The site on this target, an ABM domain-containing protein from Aeromonadaceae, posed a problem of mixed chemistry. Nonpolar side chains on its helices lay close to charged groups and accessible backbone, so a binder had to cover a greasy surface while accommodating its polar neighbors. All structures were modeled, and every effect on binding described here is a prediction drawn from them, not a measurement.

Target sequence: MIKVIIERHIAEGLEKAYQEKIRALMLQITDRPGFLKGDAYRDVHHPNHFYVISNWENIECWERWQSSPGRQQLLGELAPFMESDEKCTVLALKVSYEAQPAKYARPTQTYSY

Starting binder sequence: EEEEMDEEFLMDEFLEELENEEGGSEFLVKLADYMSKKVNKFSKEEQAEVKNLMKQLRREFKEFKKKPPGERKDVKKEIMSIMRQIIKILKEN

Predicted starting complex, target first:
Amino acid sequence: MIKVIIERHIAEGLEKAYQEKIRALMLQITDRPGFLKGDAYRDVHHPNHFYVISNWENIECWERWQSSPGRQQLLGELAPFMESDEKCTVLALKVSYEAQPAKYARPTQTYSY
Amino acid sequence: EEEEMDEEFLMDEFLEELENEEGGSEFLVKLADYMSKKVNKFSKEEQAEVKNLMKQLRREFKEFKKKPPGERKDVKKEIMSIMRQIIKILKEN
């Protein structure tokens, strides 16, 4: 499983227009072979810094999308909003840690408080 | 119309922004939206040139805002020069 992190620095004042555009473009990726999940984020301290974090079955599926005419068209459509080229980081899972479940979950009593 | 916006409309919006001594915020959004719809008609070389010209235009509008109105003559000339280059690319495609 591959995780891809895309960082985009959007021009000040164009953030809202970028978000509308990327929302439409992301719908085109959801049926790509090997696409598993995609989430869009904004940096909480730098409101013009955006991230797309996606999961793919394998690197070959990501590379087919990355080199596709569809992705090149997507990059062209986004370029007018961008201050710089996007930064792409491709990661392979090495190890996972999960939060421990509560050791003593509350009994079946009501959970309304 | 906005759906059938062309280079002439863009130039009119640009000139109005500059005449009113505005910082370019609304115009730059309109320009980015227009270019986003048109950029895939450009060659890859033209796409890169437009990207650089738009960055330059945004930087010059920031300089424009930093200066008092009486000191904006040179930055207005730069903004005008950049915009003419953008329009030239649009008219060639």

The 93-residue minibinder initially used two helices. From helix 2, V29, A32, M35 and V39 lay across target L14, G76, P80 and F81, while S36 and N40 supplied hydrogen bonds. From helix 3, M54 touched target P80, and K51 and R58 formed salt bridges with target D85 and E83, respectively. Each round mutated the working design, meaning the best one up to that point.

## Round 1: position 35

With M changed to R at position 35, the variant was predicted to be a far worse binder than the starting design. M35, in helix 2, had rested against target P80, whereas the variant could not be placed reliably on the target. A charged group was probably a poor substitute for methionine beside the nonpolar proline ring. The mutation was dropped.

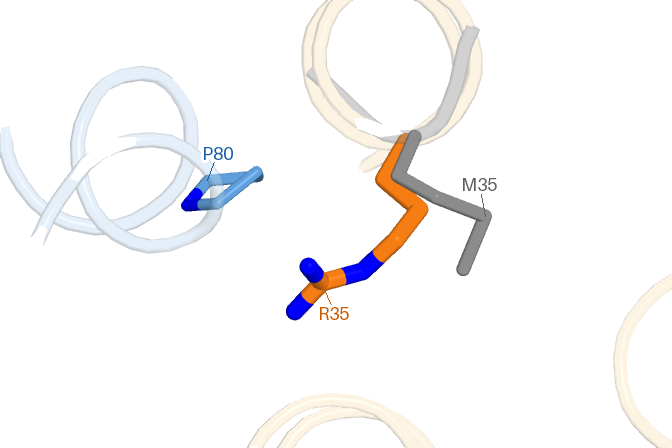
M to R at binder position 35 near target P80, with the old side chain in gray, the new one in orange and target residues in blue. Only one of the repeated predictions is pictured each time, with dashes for its possible hydrogen bonds; a bond that most other predictions lack is treated as absent in the text.

## Round 2: positions 25, 33 and 48

S to D at position 25, D to L at position 33 and A to E at position 48, applied together, yielded a tighter predicted binder. In helix 2, D33 had only grazed target F81, while L33 settled against both A17 and F81, a nonpolar pair plausibly better suited to leucine than to a carboxylate. Positions 25 (helix 2) and 48 (helix 3) had no persistent target contact before or after. No mutation was isolated, so none could take the credit, and all three entered the working design.

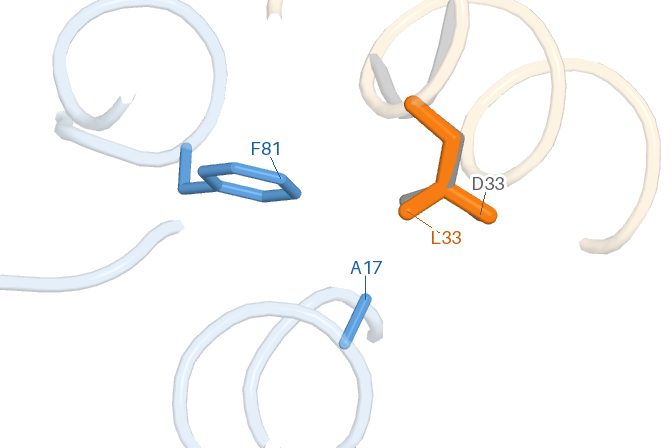
D to L at binder position 33, with target A17 and F81.

## Round 3: position 74

Once D to A at position 74 was made, the predicted interaction stayed about as it was in the working design. Neither side chain at this helix 4 position engaged the target consistently, which fit the neutral result. D74 was retained.

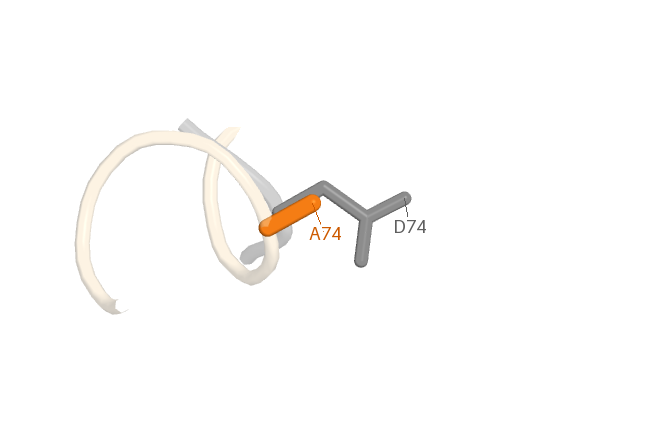
D to A at binder position 74, with no target residue close enough to be drawn.

## Round 4: positions 32, 33 and 39

The variant combining A to G at position 32, L to H at position 33 and V to L at position 39 was computed to bind far worse than the working design. These helix 2 residues had all faced the target: A32 against L14, P80 and F81, L33 against A17 and F81, and V39 against G76. No dependable bound arrangement emerged afterward. Glycine removes a methyl group and tends to destabilize helices, histidine adds polarity, and leucine alters shape, so any of them could have contributed. None was kept.

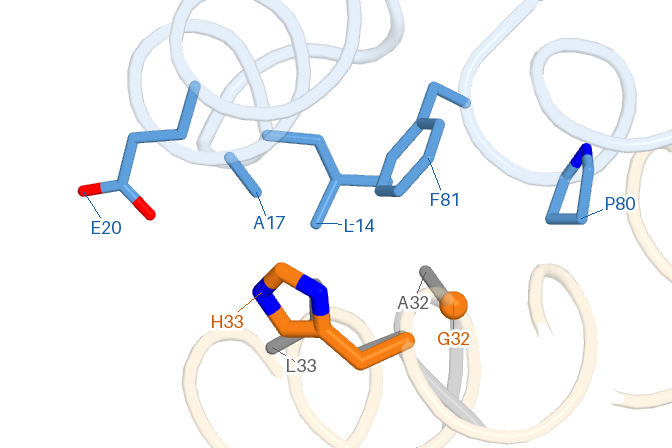
A to G at binder position 32 and L to H at position 33, with target L14, A17, E20, P80 and F81.

## Round 5: position 58

R to V at position 58 yielded a much looser binder in the prediction. From helix 3, R58 had touched target A11, hydrogen-bonded to the backbone of M82 and formed a salt bridge with E83. V58 kept only the A11 contact. This target loop therefore appeared to need the reach and polar, positively charged tip of arginine, and R58 stayed.

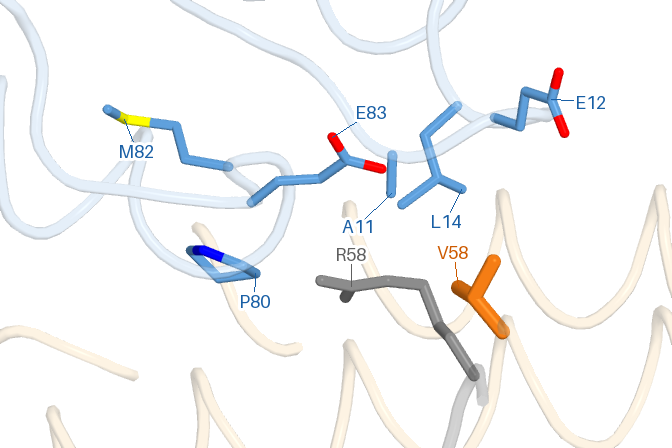
R to V at binder position 58, with target A11, E12, L14, P80, M82 and E83.

## Round 6: position 39

After V to I at position 39, the modeled interaction was strengthened. Both residues lay against target G76, and binder K51 gained a contact with target A79. Glycine leaves room on a helix surface, and isoleucine may have filled it more fully while keeping the branched shape of valine, although the contacts alone did not establish this. I39 was carried forward.

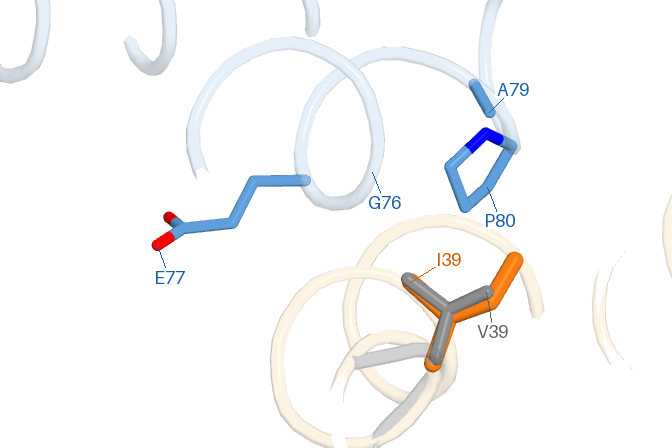
V to I at binder position 39, with target G76, E77, A79 and P80.

## Round 7: position 29

The variant with V to G at position 29 was a far worse predicted binder than the working design. V29, in helix 2, had pressed against target L14, but G29 only brushed L14 and A17. Binder A32 also lost its contact with L14, and S36 its hydrogen bond to the target E77 backbone, although I39 now reached target P80. Removing the side chain seemed to disturb the seating of the whole helix. V29 was retained.

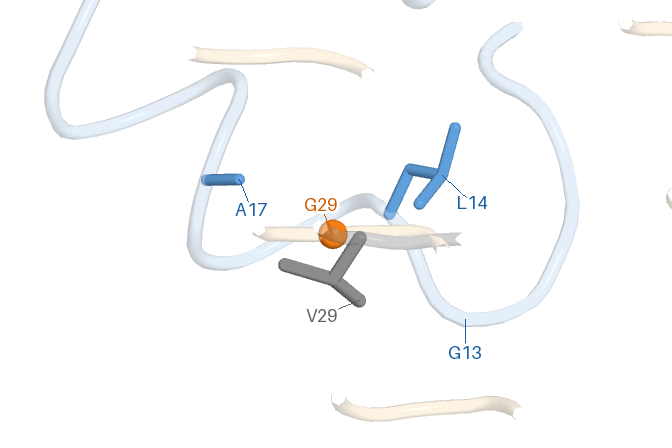
V to G at binder position 29, with target G13, L14 and A17.

## Round 8: position 60

E to Q at position 60 gave a binder predicted to be roughly equivalent to the working design. The mutation removed a negative charge from helix 3, at a position where neither residue made lasting contact with the target. It was not adopted.

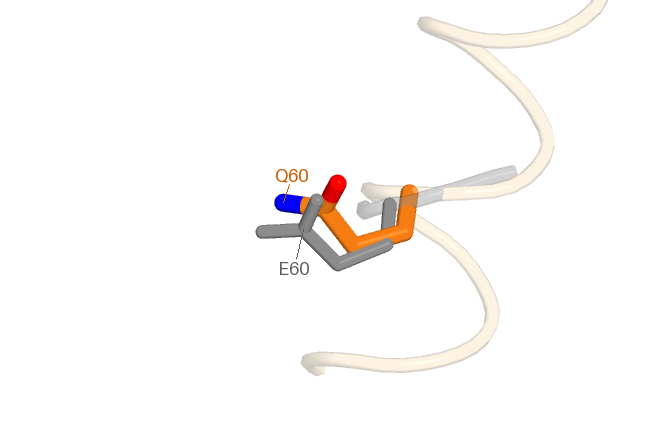
E to Q at binder position 60, with no target residue near enough to appear.

## Round 9: positions 32, 36 and 58

Once A to I at position 32, S to K at position 36 and R to I at position 58 were made, the predicted interaction was severely undermined. The variant had no trustworthy placement on the target, so the explanation rested on the old contacts. Isoleucine may have crowded the space that A32 occupied among target L14, P80 and F81. S36 had touched target F81 and hydrogen-bonded to K21 and the E77 backbone, and a lysine there risked repelling K21. I58 could not pair with target E83, echoing round 5. These effects were not separable, and all three mutations were discarded.

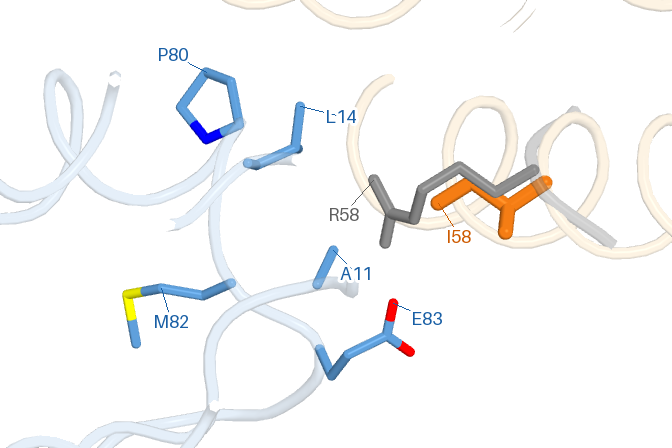
R to I at binder position 58, with the variant laid onto the earlier design's pose and target A11, L14, P80, M82 and E83 drawn.

## Round 10: positions 28, 40 and 51

The variant carrying L to F at position 28, N to S at position 40 and K to F at position 51 was modeled as a worse binder than the working design. Position 28, in helix 2, only skimmed target L14 with either residue. N40 had hydrogen-bonded to the target Q73 backbone and touched Q73 and G76, whereas the shorter S40 scarcely reached Q73. F51 kept the contact with target A79 and added P80, but gave up the D85 salt bridge.

Elsewhere, binder D25 and K55 gained contacts with target G13 and E83, respectively, and A32 lost target L14. The missing N40 hydrogen bond was one plausible cause, though not isolated. The working design was unchanged.

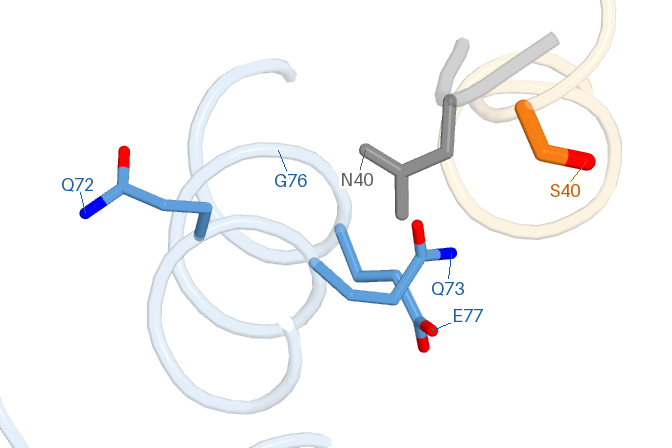
N to S at binder position 40, with target Q72, Q73, G76 and E77.

## Round 11: position 29

V to I at position 29 produced a binder expected to match the working design. I29 met target L14 just as V29 had. Together with round 7, this suggested that the position needed a nonpolar side chain but gained little from extra bulk. Valine stayed.

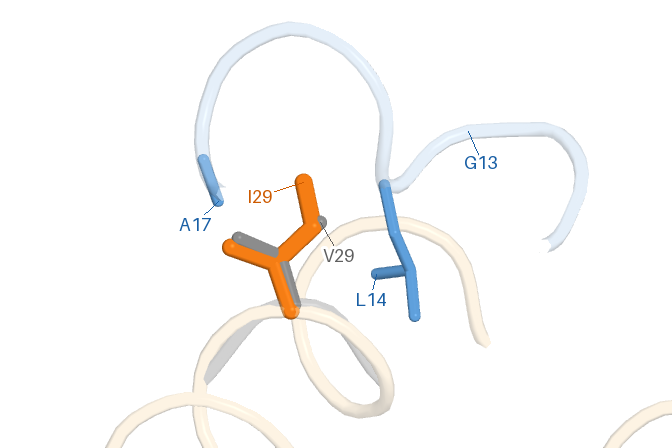
V to I at binder position 29, with target G13, L14 and A17.

## Round 12: position 33

With L to K at position 33, the computed interaction was essentially preserved. K33 still lay against target A17, presumably through the hydrocarbon part of its side chain, but no longer reached F81. The leucine contact with F81 thus seemed dispensable, which argued against using it to explain round 2. L33 remained in the working design.

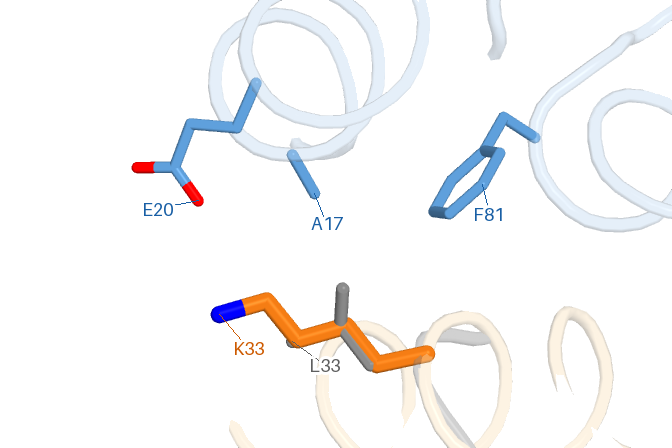
L to K at binder position 33, with target A17, E20 and F81.

## Round 13: position 58

The R to V mutation at position 58, repeated on the current working design, gave a far worse predicted binder. Valine again kept target A11 and lost the salt bridge to E83. New contacts from binder I39 to target P80 and from binder K62 to target E12 evidently did not compensate. R58 was kept.

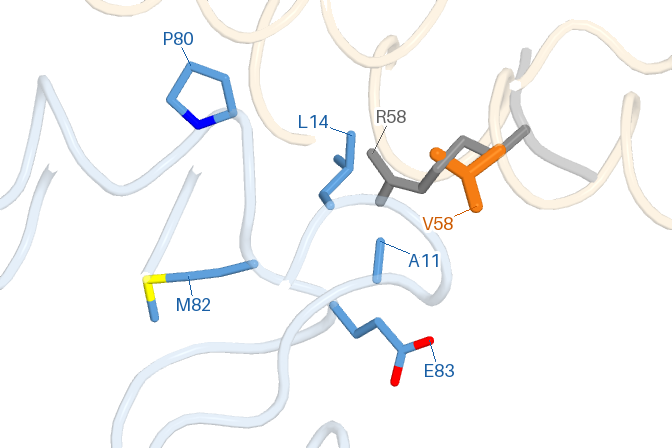
R to V at binder position 58, with target A11, L14, P80, M82 and E83.

## Round 14: position 51

K to L at position 51 yielded a binder modeled as tighter than the working design. K51, in helix 3, had touched target A79 and paired with D85, while L51 lost that salt bridge and covered both A79 and P80. Nonpolar coverage was apparently worth more here than the charge pair. F51 had reached the same residues in round 10, but the accompanying mutations obscured whether phenylalanine itself helped or hurt. L51 was carried forward.

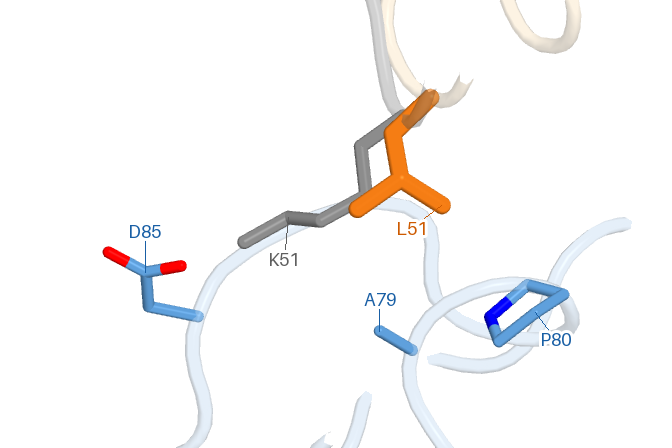
K to L at binder position 51, with target A79, P80 and D85.

## Round 15: position 78

Once E to K at position 78 was made, the predicted interaction remained much the same. This helix 4 position had no regular contact with the target in either form, probably explaining why even a charge reversal mattered little. E78 was retained.

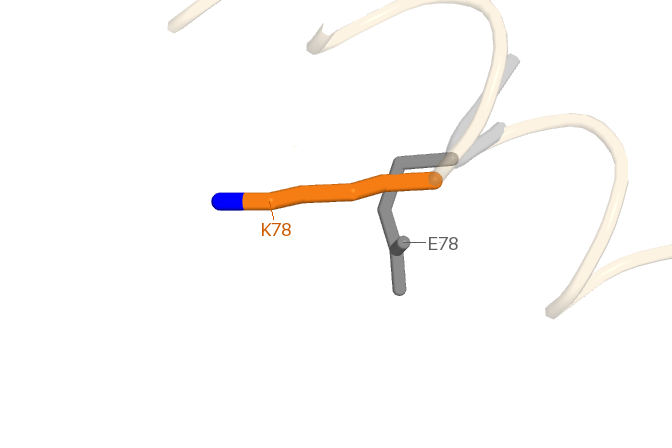
E to K at binder position 78, with no target residue within drawing distance.

## Round 16: position 29

The V to G variant at position 29, now built on the design containing L51, was predicted to bind worse, though by less than in round 7. G29 again made only glancing contact with target L14 and A17. Binder A32 lost target L14, S36 lost its hydrogen bond to the target E77 backbone, and I39 lost target G76. Contacts gained by S36 with target K21 and by R58 with target L14 did not appear to offset these losses. The mutation was dropped.

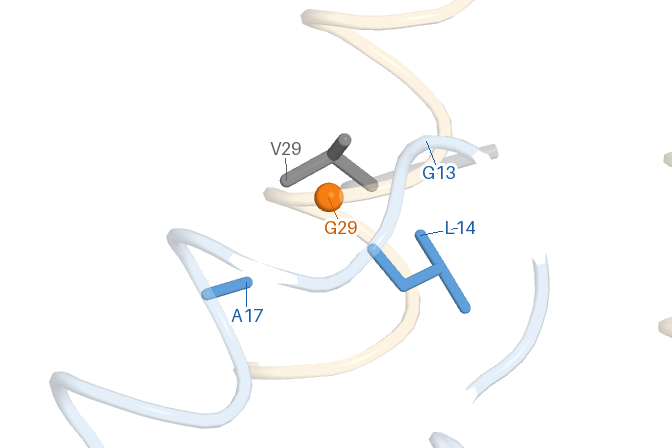
V to G at binder position 29, with target G13, L14 and A17.

## The final design and what the target favored

The best design overall came from round 14 and was predicted to bind far better than the starting design, with a confidently modeled interface. It carried S to D at position 25, D to L at position 33, V to I at position 39, A to E at position 48 and K to L at position 51.

Final binder sequence: EEEEMDEEFLMDEFLEELENEEGGDEFLVKLALYMSKKINKFSKEEQEEVLNLMKQLRREFKEFKKKPPGERKDVKKEIMSIMRQIIKILKEN

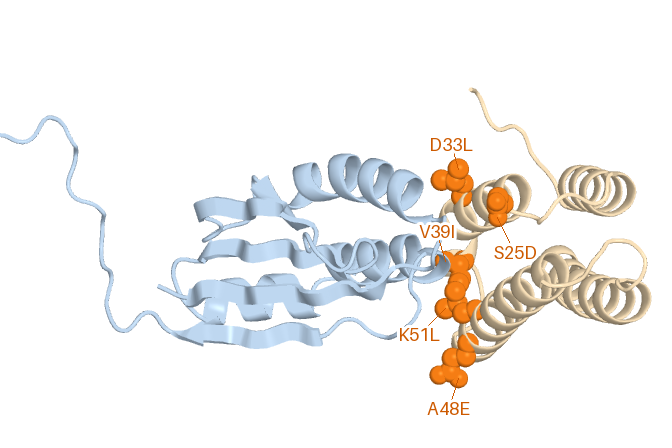
The whole final complex, with the target in pale blue, the binder in pale orange and side chains that differ from the start as orange spheres.

The predictions favored nonpolar side chains along the central patch: valine or isoleucine at binder position 29 for target L14, methionine at 35 for P80, isoleucine at 39 for G76, and leucine at 51 for A79 and P80. Binder M54 also covered target P80 but was never varied. Position 33 accepted leucine or lysine beside target A17. A small alanine appeared to suit position 32, between target L14, P80 and F81, although it was changed only in combination.

Among polar residues, the predictions most clearly favored arginine at binder position 58, opposite target E83. Binder S36 and N40 supplied hydrogen bonds to target K21 and the backbones of E77 and Q73, but were not tested singly. In the final model, binder K55 also hydrogen-bonded to the target E83 backbone, and binder K62 paired with target E12.

The mutations tried at binder positions 60, 74 and 78, which lacked steady target contact, made little predicted difference. The choices to avoid, according to the models, were glycine at position 29, arginine at position 35, and a short nonpolar side chain in place of R58.